Minibinder substitutions against Acidaminococcus Protein GrpE

Target sequence: MNEETKDPKQQAAEMSADKAEAAKATEAEEKNAEPADGTPDPKDQTISKQQEEIDELSNRLLRLQADFDNFRKRNTEERERLGRFVTASVVREFLKVLDNFERAEASVEKNHDAESILKGMAMIHKQFEKALETLHIEEIPAEGKPFDPQIHEAVMQGSNPDLPDDSIDMVLEKGYRIGDDVIRHSKVRVVHN

Starting binder, the first reference: SDDDFLDALKDLFDKLDKIFDIDDFFKDVYKKSKSGSDFITSALRAFTKAFSSAIDDFVDAVS

Modelled complex:
């Protein structure tokens, strides 16, 4: 990709001003005949036309810069709006889990059966897993897979004749990702026979 | 940026994962407060506060 545009005559506002002054001086020096009949000097006409082109190009550059600045502002505002929407979506899913915690608190204060409490905690854990699913957070596949240091962390090494070298035979801590982005690597045992 | 959001999400997940190390913790809580609802209720309140605080920290980190 080349930033040199299809303006081979010259680039950008920085150069056009310098080139215009040099061109005017060169063309004025070349003409030393005096216009006697009020006939426009051909070099003066050329300089005037070139100045009009420079002014026109300068105005186009200013408009393009303003348009680019407005486009950038709009894109920045759009990104910020999408960021707030994503944040609200994440928070909303975990607020559902928080509500279930608060509901369980109220229930435990009225009824202290241990089996009911353990069931309540299991239900809250299931709601947390549903929140992850809704947010497209998924467990990184690990058991029985080849070790991949981009998504797994090898914390142990062991022998397992049923699996090839550099395979994962035990998951010590589950890893998670959102799309292609790793939230947490799986901590695994890697086979080394 | 996207890196800041992922970092905030990772921190949220690490905090929530500590809360949901459930099997050993609740077995211990139940054994220690076999007849006492006050300890289990206090533990559940602590978890609710920790969970709410983790969400607040996430919102602060991404705002």
């Amino acid at each position: 990709m080349n930033e040199e545009t299809k303006d081979p005559k010259q680039q950008a506002a920085e150069m056009s001003a310098d080139k215009a002054e040099a061109a005017k001086a060169t063309e004025a020096e070349e003409k030393n005949a005096e216009p006697a009949d009020g006939t426009p000097d051909p070099k003066d006409q050329t300089i005037s036309k070139q100045q009009e082109e420079i002014d026109e190009l300068s105005n186009r550059l200013l408009r393009l810069q303003a348009d680019f600045d407005n486009f950038r502002k709009r894109n920045t505002e759009e990104r910020e709006r999408l960021g707030r929407f994503v944040t609200a979506s994440v928070v909303r899913e975990f607020l559902k889990v928080l509500d279930n915690f608060e509901r369980a608190e109220a229930s435990v204060e009225k009824n202290h059966d241990a089996e009911s409490i353990l069931k309540g905690m299991a239900m809250i854990h299931k709601q947390f897993e549903k929140a992850l699913e809704t947010l497209h957070i998924e467990e990184i596949p690990a058991e029985g897979k080849p070790f991949d240091p981009q998504i797994h962390e090898a914390v142990m090494q062991g022998s397992n004749p049923d699996l090839p070298d550099d395979s994962i035979d035990m998951v010590l801590e589950k890893g998670y990702r959102i799309g292609d982005d790793v939230i947490r690597h799986s901590k695994v045992r890697v086979v080394h026979n | 940026s996207d890196d800041d959001f992922l970092d905030a999400l990772k921190d949220l997940f690490d905090k929530l994962d500590k809360i949901f190390d459930i099997d050993d913790f609740f077995k211990d809580v139940y054994k220690k407060s076999k007849s006492g609802s006050d300890f289990i209720t206090s533990a559940l309140r602590a978890f609710t506060k920790a969970f709410s605080s983790a969400i607040d920290d996430f919102v602060d980190a991404v705002s």

All structures and binding effects described here come from computation rather than measurement.

1. Does the binder substitution L16Q confer improved recognition of the target? Result: No, recognition is predicted to worsen. In the reference, L16 on the binder's first helix rests against target F94 and F128. The Q16 design cannot be placed reliably, so its contacts are unknown, but a polar amide is probably a poor replacement for leucine beside these aromatic rings. The starting binder remains the reference.

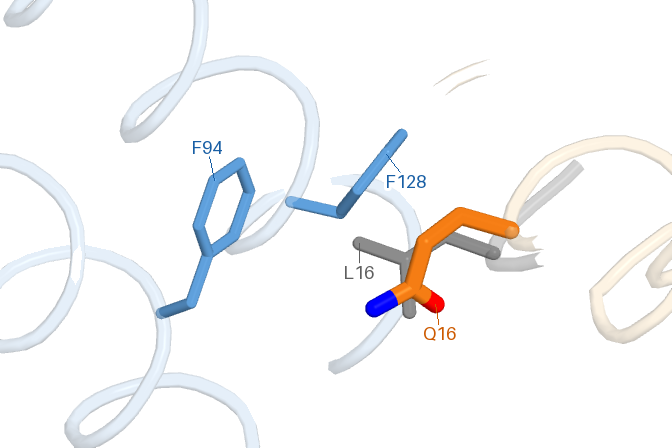
L16Q is overlaid on the reference pose, with the old side chain in gray, the new one in orange and target F94 and F128 in blue. These views use one predicted model apiece and draw its polar contacts as dashes; only those that persist from model to model count as bonds in the text.

2. How does F13W change affinity for the target? Result: It probably lowers it, according to the prediction. Binder F13, on helix 1, sits against target L132, Y176 and I183. No dependable binding arrangement emerges with tryptophan. Its double ring is still aromatic but may be too bulky for this site. The reference is unchanged.

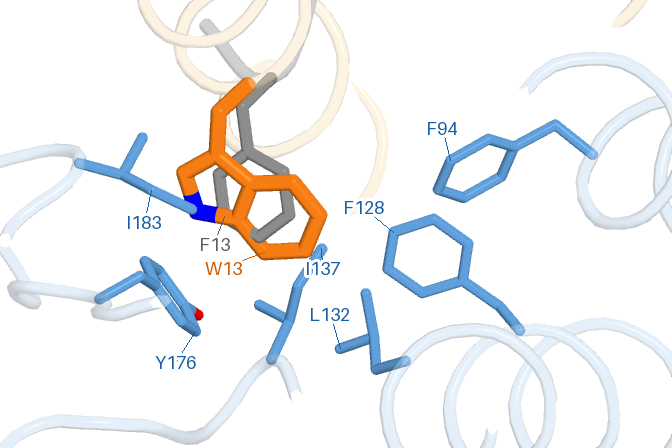
F13W is shown with target residues including L132, Y176 and I183.

3. Is complex formation with the target favoured or disfavoured by L12I? Result: It is predicted to be disfavoured. Binder L12, on helix 1, touches target F94, while the placement of the I12 design is uncertain. Isoleucine has the same size as leucine but branches closer to the backbone, which may suit both the helix and the neighbouring ring less well. L12 stays.

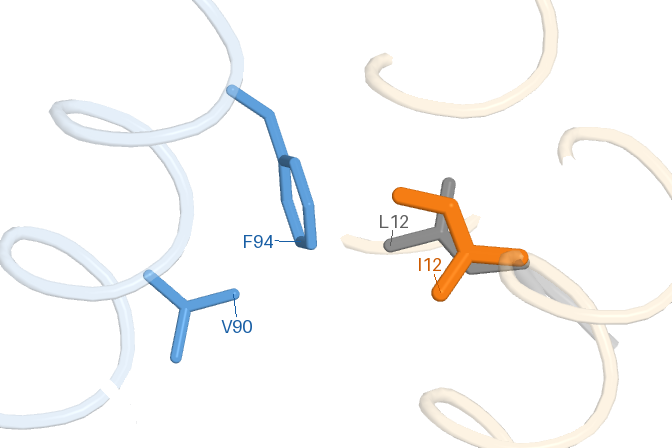
L12I is shown with target V90 and F94.

4. Does F13L confer improved recognition of the target? Result: Yes, predicted recognition improves greatly. Leucine keeps phenylalanine's contacts with target Y176 and I183 and gives up the one with L132. Nearby, binder D17 now lies against target Y176 and hydrogen-bonds to it, and is no longer close to the like charge of target E173. Farther away, binder T41 meets target V108, and binder F47 leaves target F101. Together with F13W, this suggests that a smaller hydrophobic side chain lets helix 1 settle more comfortably. The F13L design becomes the reference.

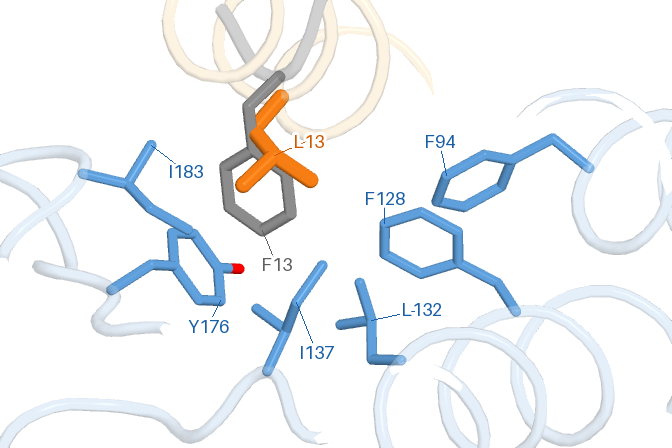
F13L is shown among target residues including L132, Y176 and I183.

5. How does L12P change affinity for the target? Result: Affinity is expected to fall sharply. Binder L12 lies against target F94, and the proline design has no trustworthy placement to compare with it. Proline lacks the backbone amide hydrogen that helical hydrogen bonding needs, so it probably distorts helix 1 as well as removing leucine's contact. The substitution is dropped.

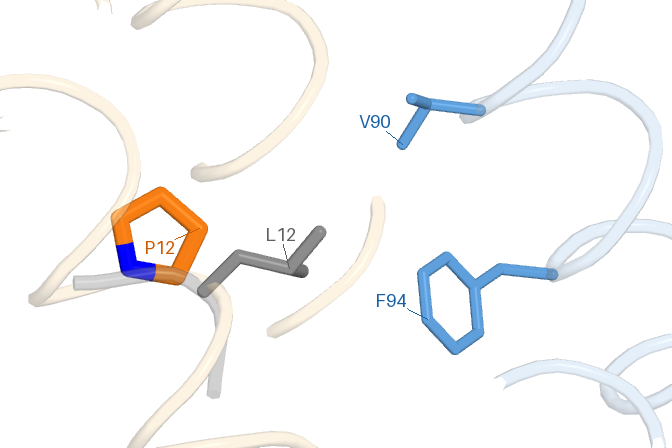
L12P is overlaid on the reference pose beside target V90 and F94.

6. Is complex formation favoured or disfavoured by D14Y? Result: Neither; predicted formation is essentially unaffected. In the reference, D14 on binder helix 1 forms a salt bridge with target R184. Tyrosine instead leans on target E173, and binder L6 loses touch with target D181. The new packing may roughly offset these losses, and this salt bridge appears replaceable. The reference keeps D14.

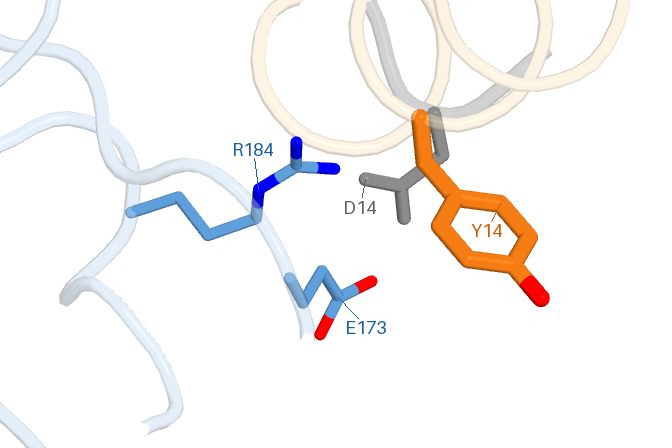
D14Y is shown with target E173 and R184.

7. Does L6F confer improved recognition of the target? Result: No; modelled recognition is about the same. Early in binder helix 1, leucine and phenylalanine both touch target D181, and the design also restores contact between binder F47 and target F101. A charged aspartate plausibly offers a larger hydrophobic group little extra to bury itself against. L6 is retained.

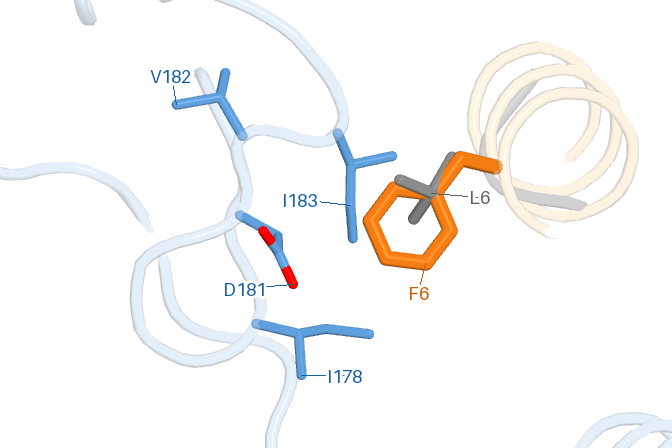
L6F is shown with target I178, D181, V182 and I183.

8. How does L13P change affinity for the target? Result: It is predicted to lower it greatly. Binder L13 nestles against target Y176 and I183, but where the P13 design sits is unresolved. Although leucine does better than the larger aromatics, smaller is not always better: proline probably fills too little of the site and disrupts the helix. L13 stays in the reference.

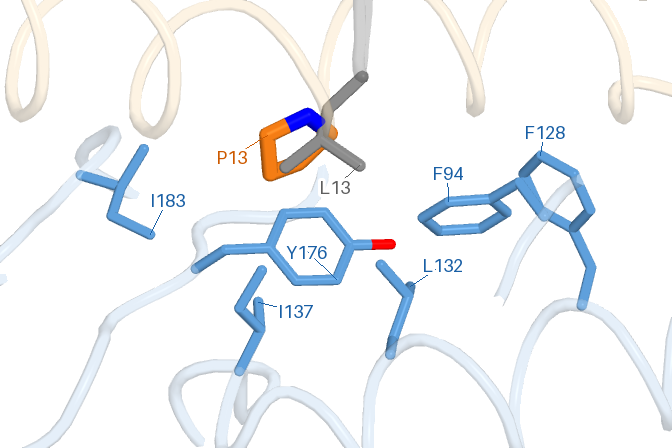
L13P is shown with target residues including Y176 and I183.

9. Is complex formation favoured or disfavoured by F51I? Result: Disfavoured, in the prediction. On binder helix 3, F51 spans target F94, V97, L98 and F101, whereas isoleucine reaches only L98 and F101. Binder L44 also loses target A104, and binder T48 loses target F101. New contacts from binder F20, L44 and F47 to target V97, M121 and F101, respectively, apparently fail to compensate. The broad ring seems better able to cover this hydrophobic patch, and F51 is kept.

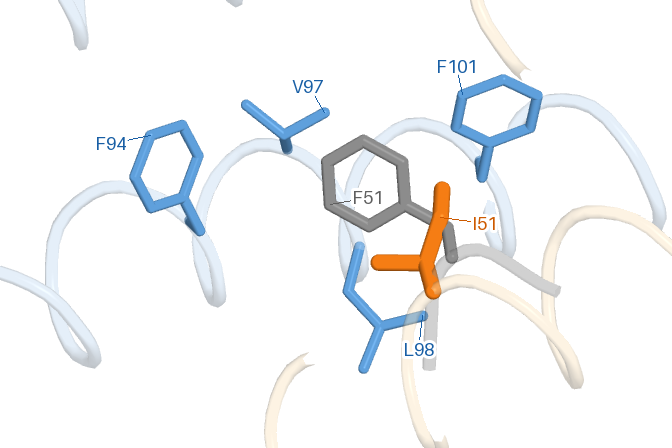
F51I is shown with target F94, V97, L98 and F101.

10. Does V62W confer improved recognition of the target? Result: No, computed recognition worsens. At the end of binder helix 3, either side chain touches target T87. The design also adds contacts from binder F5 to target V90 and from binder F47 to target F101, so the contacts do not account for the decline. The reference keeps V62.

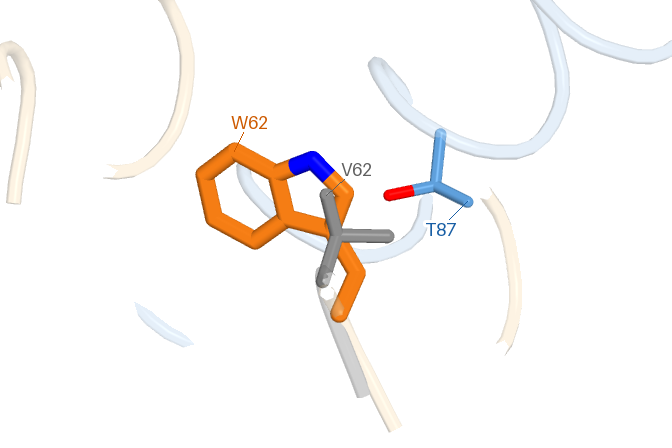
V62W is shown beside target T87.

11. How does T48L change affinity for the target? Result: Predicted affinity drops steeply. On binder helix 3, T48 touches target F101, and leucine extends to target L98 and E102 as well. Binder F47 also gains target F101. These additions offer no clear explanation, though the longer nonpolar side chain might crowd the interface or screen the charge of target E102 from water. More contact need not mean a better design, and T48 stays.

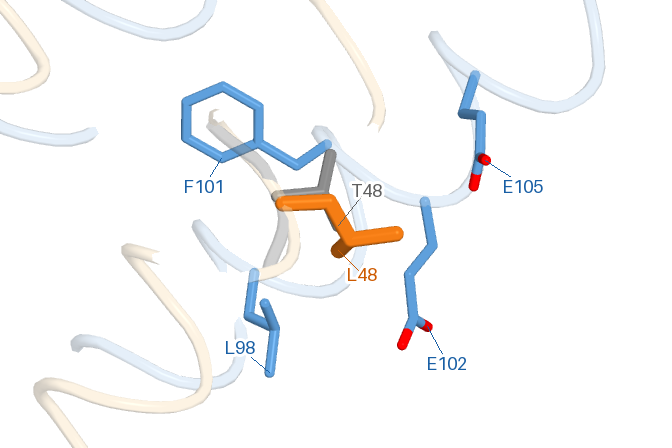
T48L is shown with target L98, F101, E102 and E105.

12. Is complex formation favoured or disfavoured by L16E? Result: It is computed to be strongly disfavoured. Binder L16 meets target F94 and F128, while the glutamate design yields no reliable arrangement. Burying a negative charge against those rings would probably be costly. Like L16Q, this points to a need for a nonpolar side chain here. The reference stands.

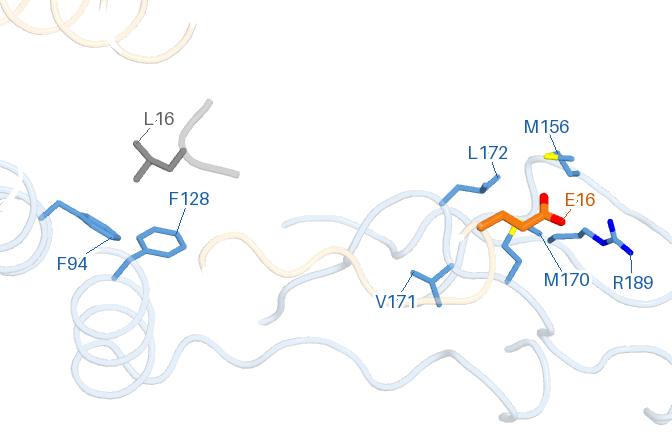
L16E is overlaid on the reference pose with target residues including F94 and F128.

13. Does L12Q confer improved recognition of the target? Result: No, recognition is expected to be much worse. The Q12 design is too uncertainly positioned to show what replaces leucine's contact with target F94. Glutamine is generally comfortable in helices, so its polarity is the likelier problem. With L12I and L12P, this suggests that both leucine's shape and its hydrophobicity matter. L12 is retained.

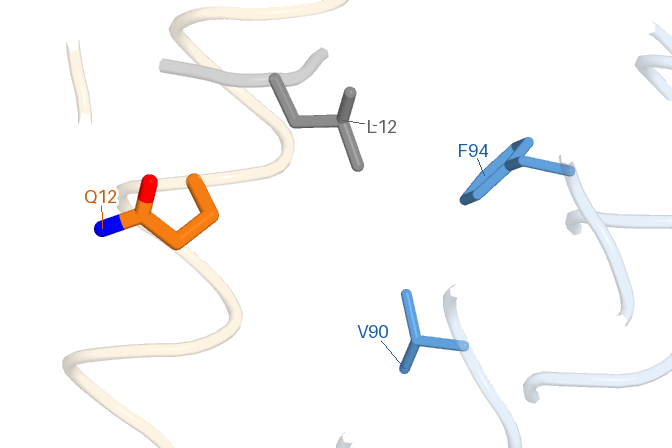
L12Q is overlaid on the reference pose near target V90 and F94.

14. How does F20L change affinity for the target? Result: It probably raises it, according to the prediction. At the end of binder helix 1, F20 lies against target F101, I124, H125 and F128. Leucine keeps the packing with F101 and F128, loses I124, and engages H125 through a backbone hydrogen bond. Binder I19 gains target F101, binder Y30 gains target D113, binder T41 shifts from target V108 to E109, and binder I55 loses target L98. A smaller hydrophobic residue may fit more easily among the target's rings and let its neighbours adjust. This design, carrying F13L+F20L, becomes the reference.

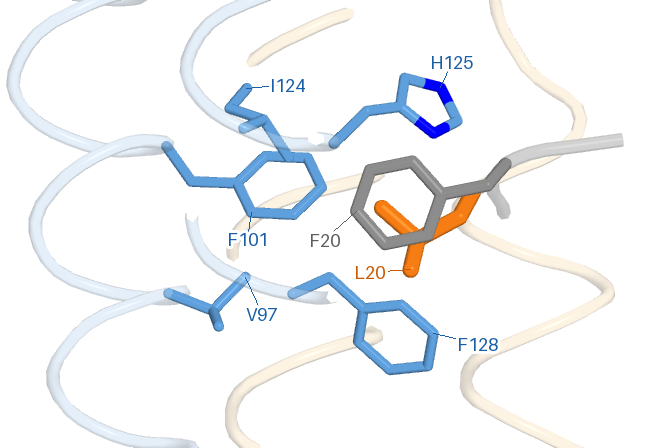
F20L is shown with target V97, F101, I124, H125 and F128.

15. Is complex formation favoured or disfavoured by I19M? Result: Strongly disfavoured, as modelled. In the reference, I19 on binder helix 1 presses against target F101. Methionine makes no consistent contact with the target, and binder T41 also parts from target E109. The branched, more rigid isoleucine may hold against the ring better than a flexible chain can. The substitution is not carried forward.

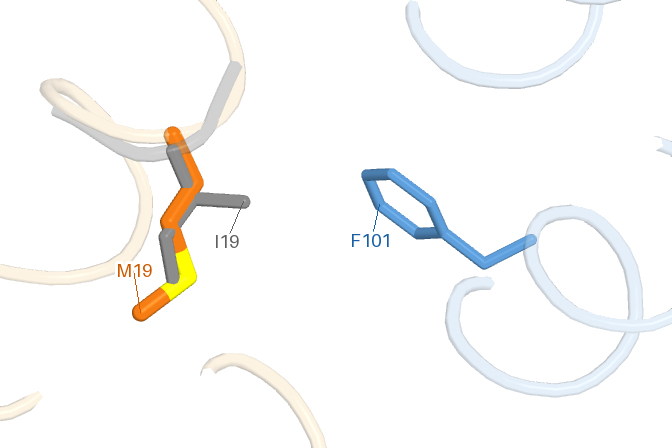
I19M is shown beside target F101.

The best design overall is F13L+F20L, which is predicted to bind far better than the starting binder: SDDDFLDALKDLLDKLDKILDIDDFFKDVYKKSKSGSDFITSALRAFTKAFSSAIDDFVDAVS

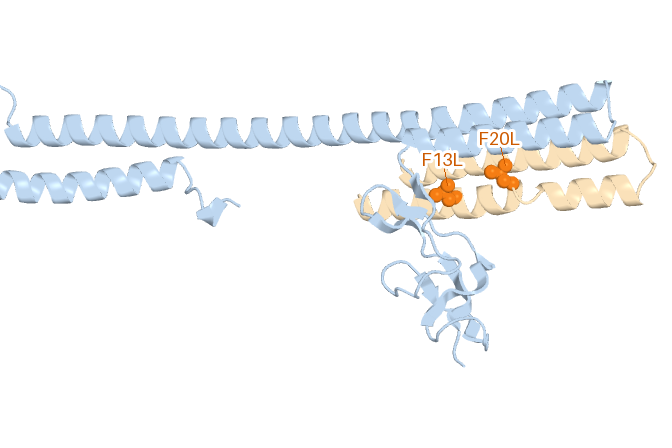
The whole final complex shows the target in pale blue and the binder in pale orange, with the F13L+F20L side chains as orange spheres.

Against this target, the predictions favour a hydrophobic binder face with carefully sized side chains. On helix 1, they favour leucine at 12 and 16 beside target F94, leucine over phenylalanine at 13 and 20, and isoleucine at 19 against target F101. On helix 3, they favour the broad ring of F51 and the compact T48 and V62. Polar contacts accompany this core, with binder D17 engaging target Y176 and R184 and binder R45 pairing with target E105 and E109, although no substitution tests either position. Binder positions 6 and 14 each tolerate the aromatic replacement tried, without gain.

The predictions argue against proline within helix 1, polar or charged residues at 12 and 16, and methionine at 19. They also disfavour extra bulk at 13, 48 and 62, and trading the ring at 51 for isoleucine.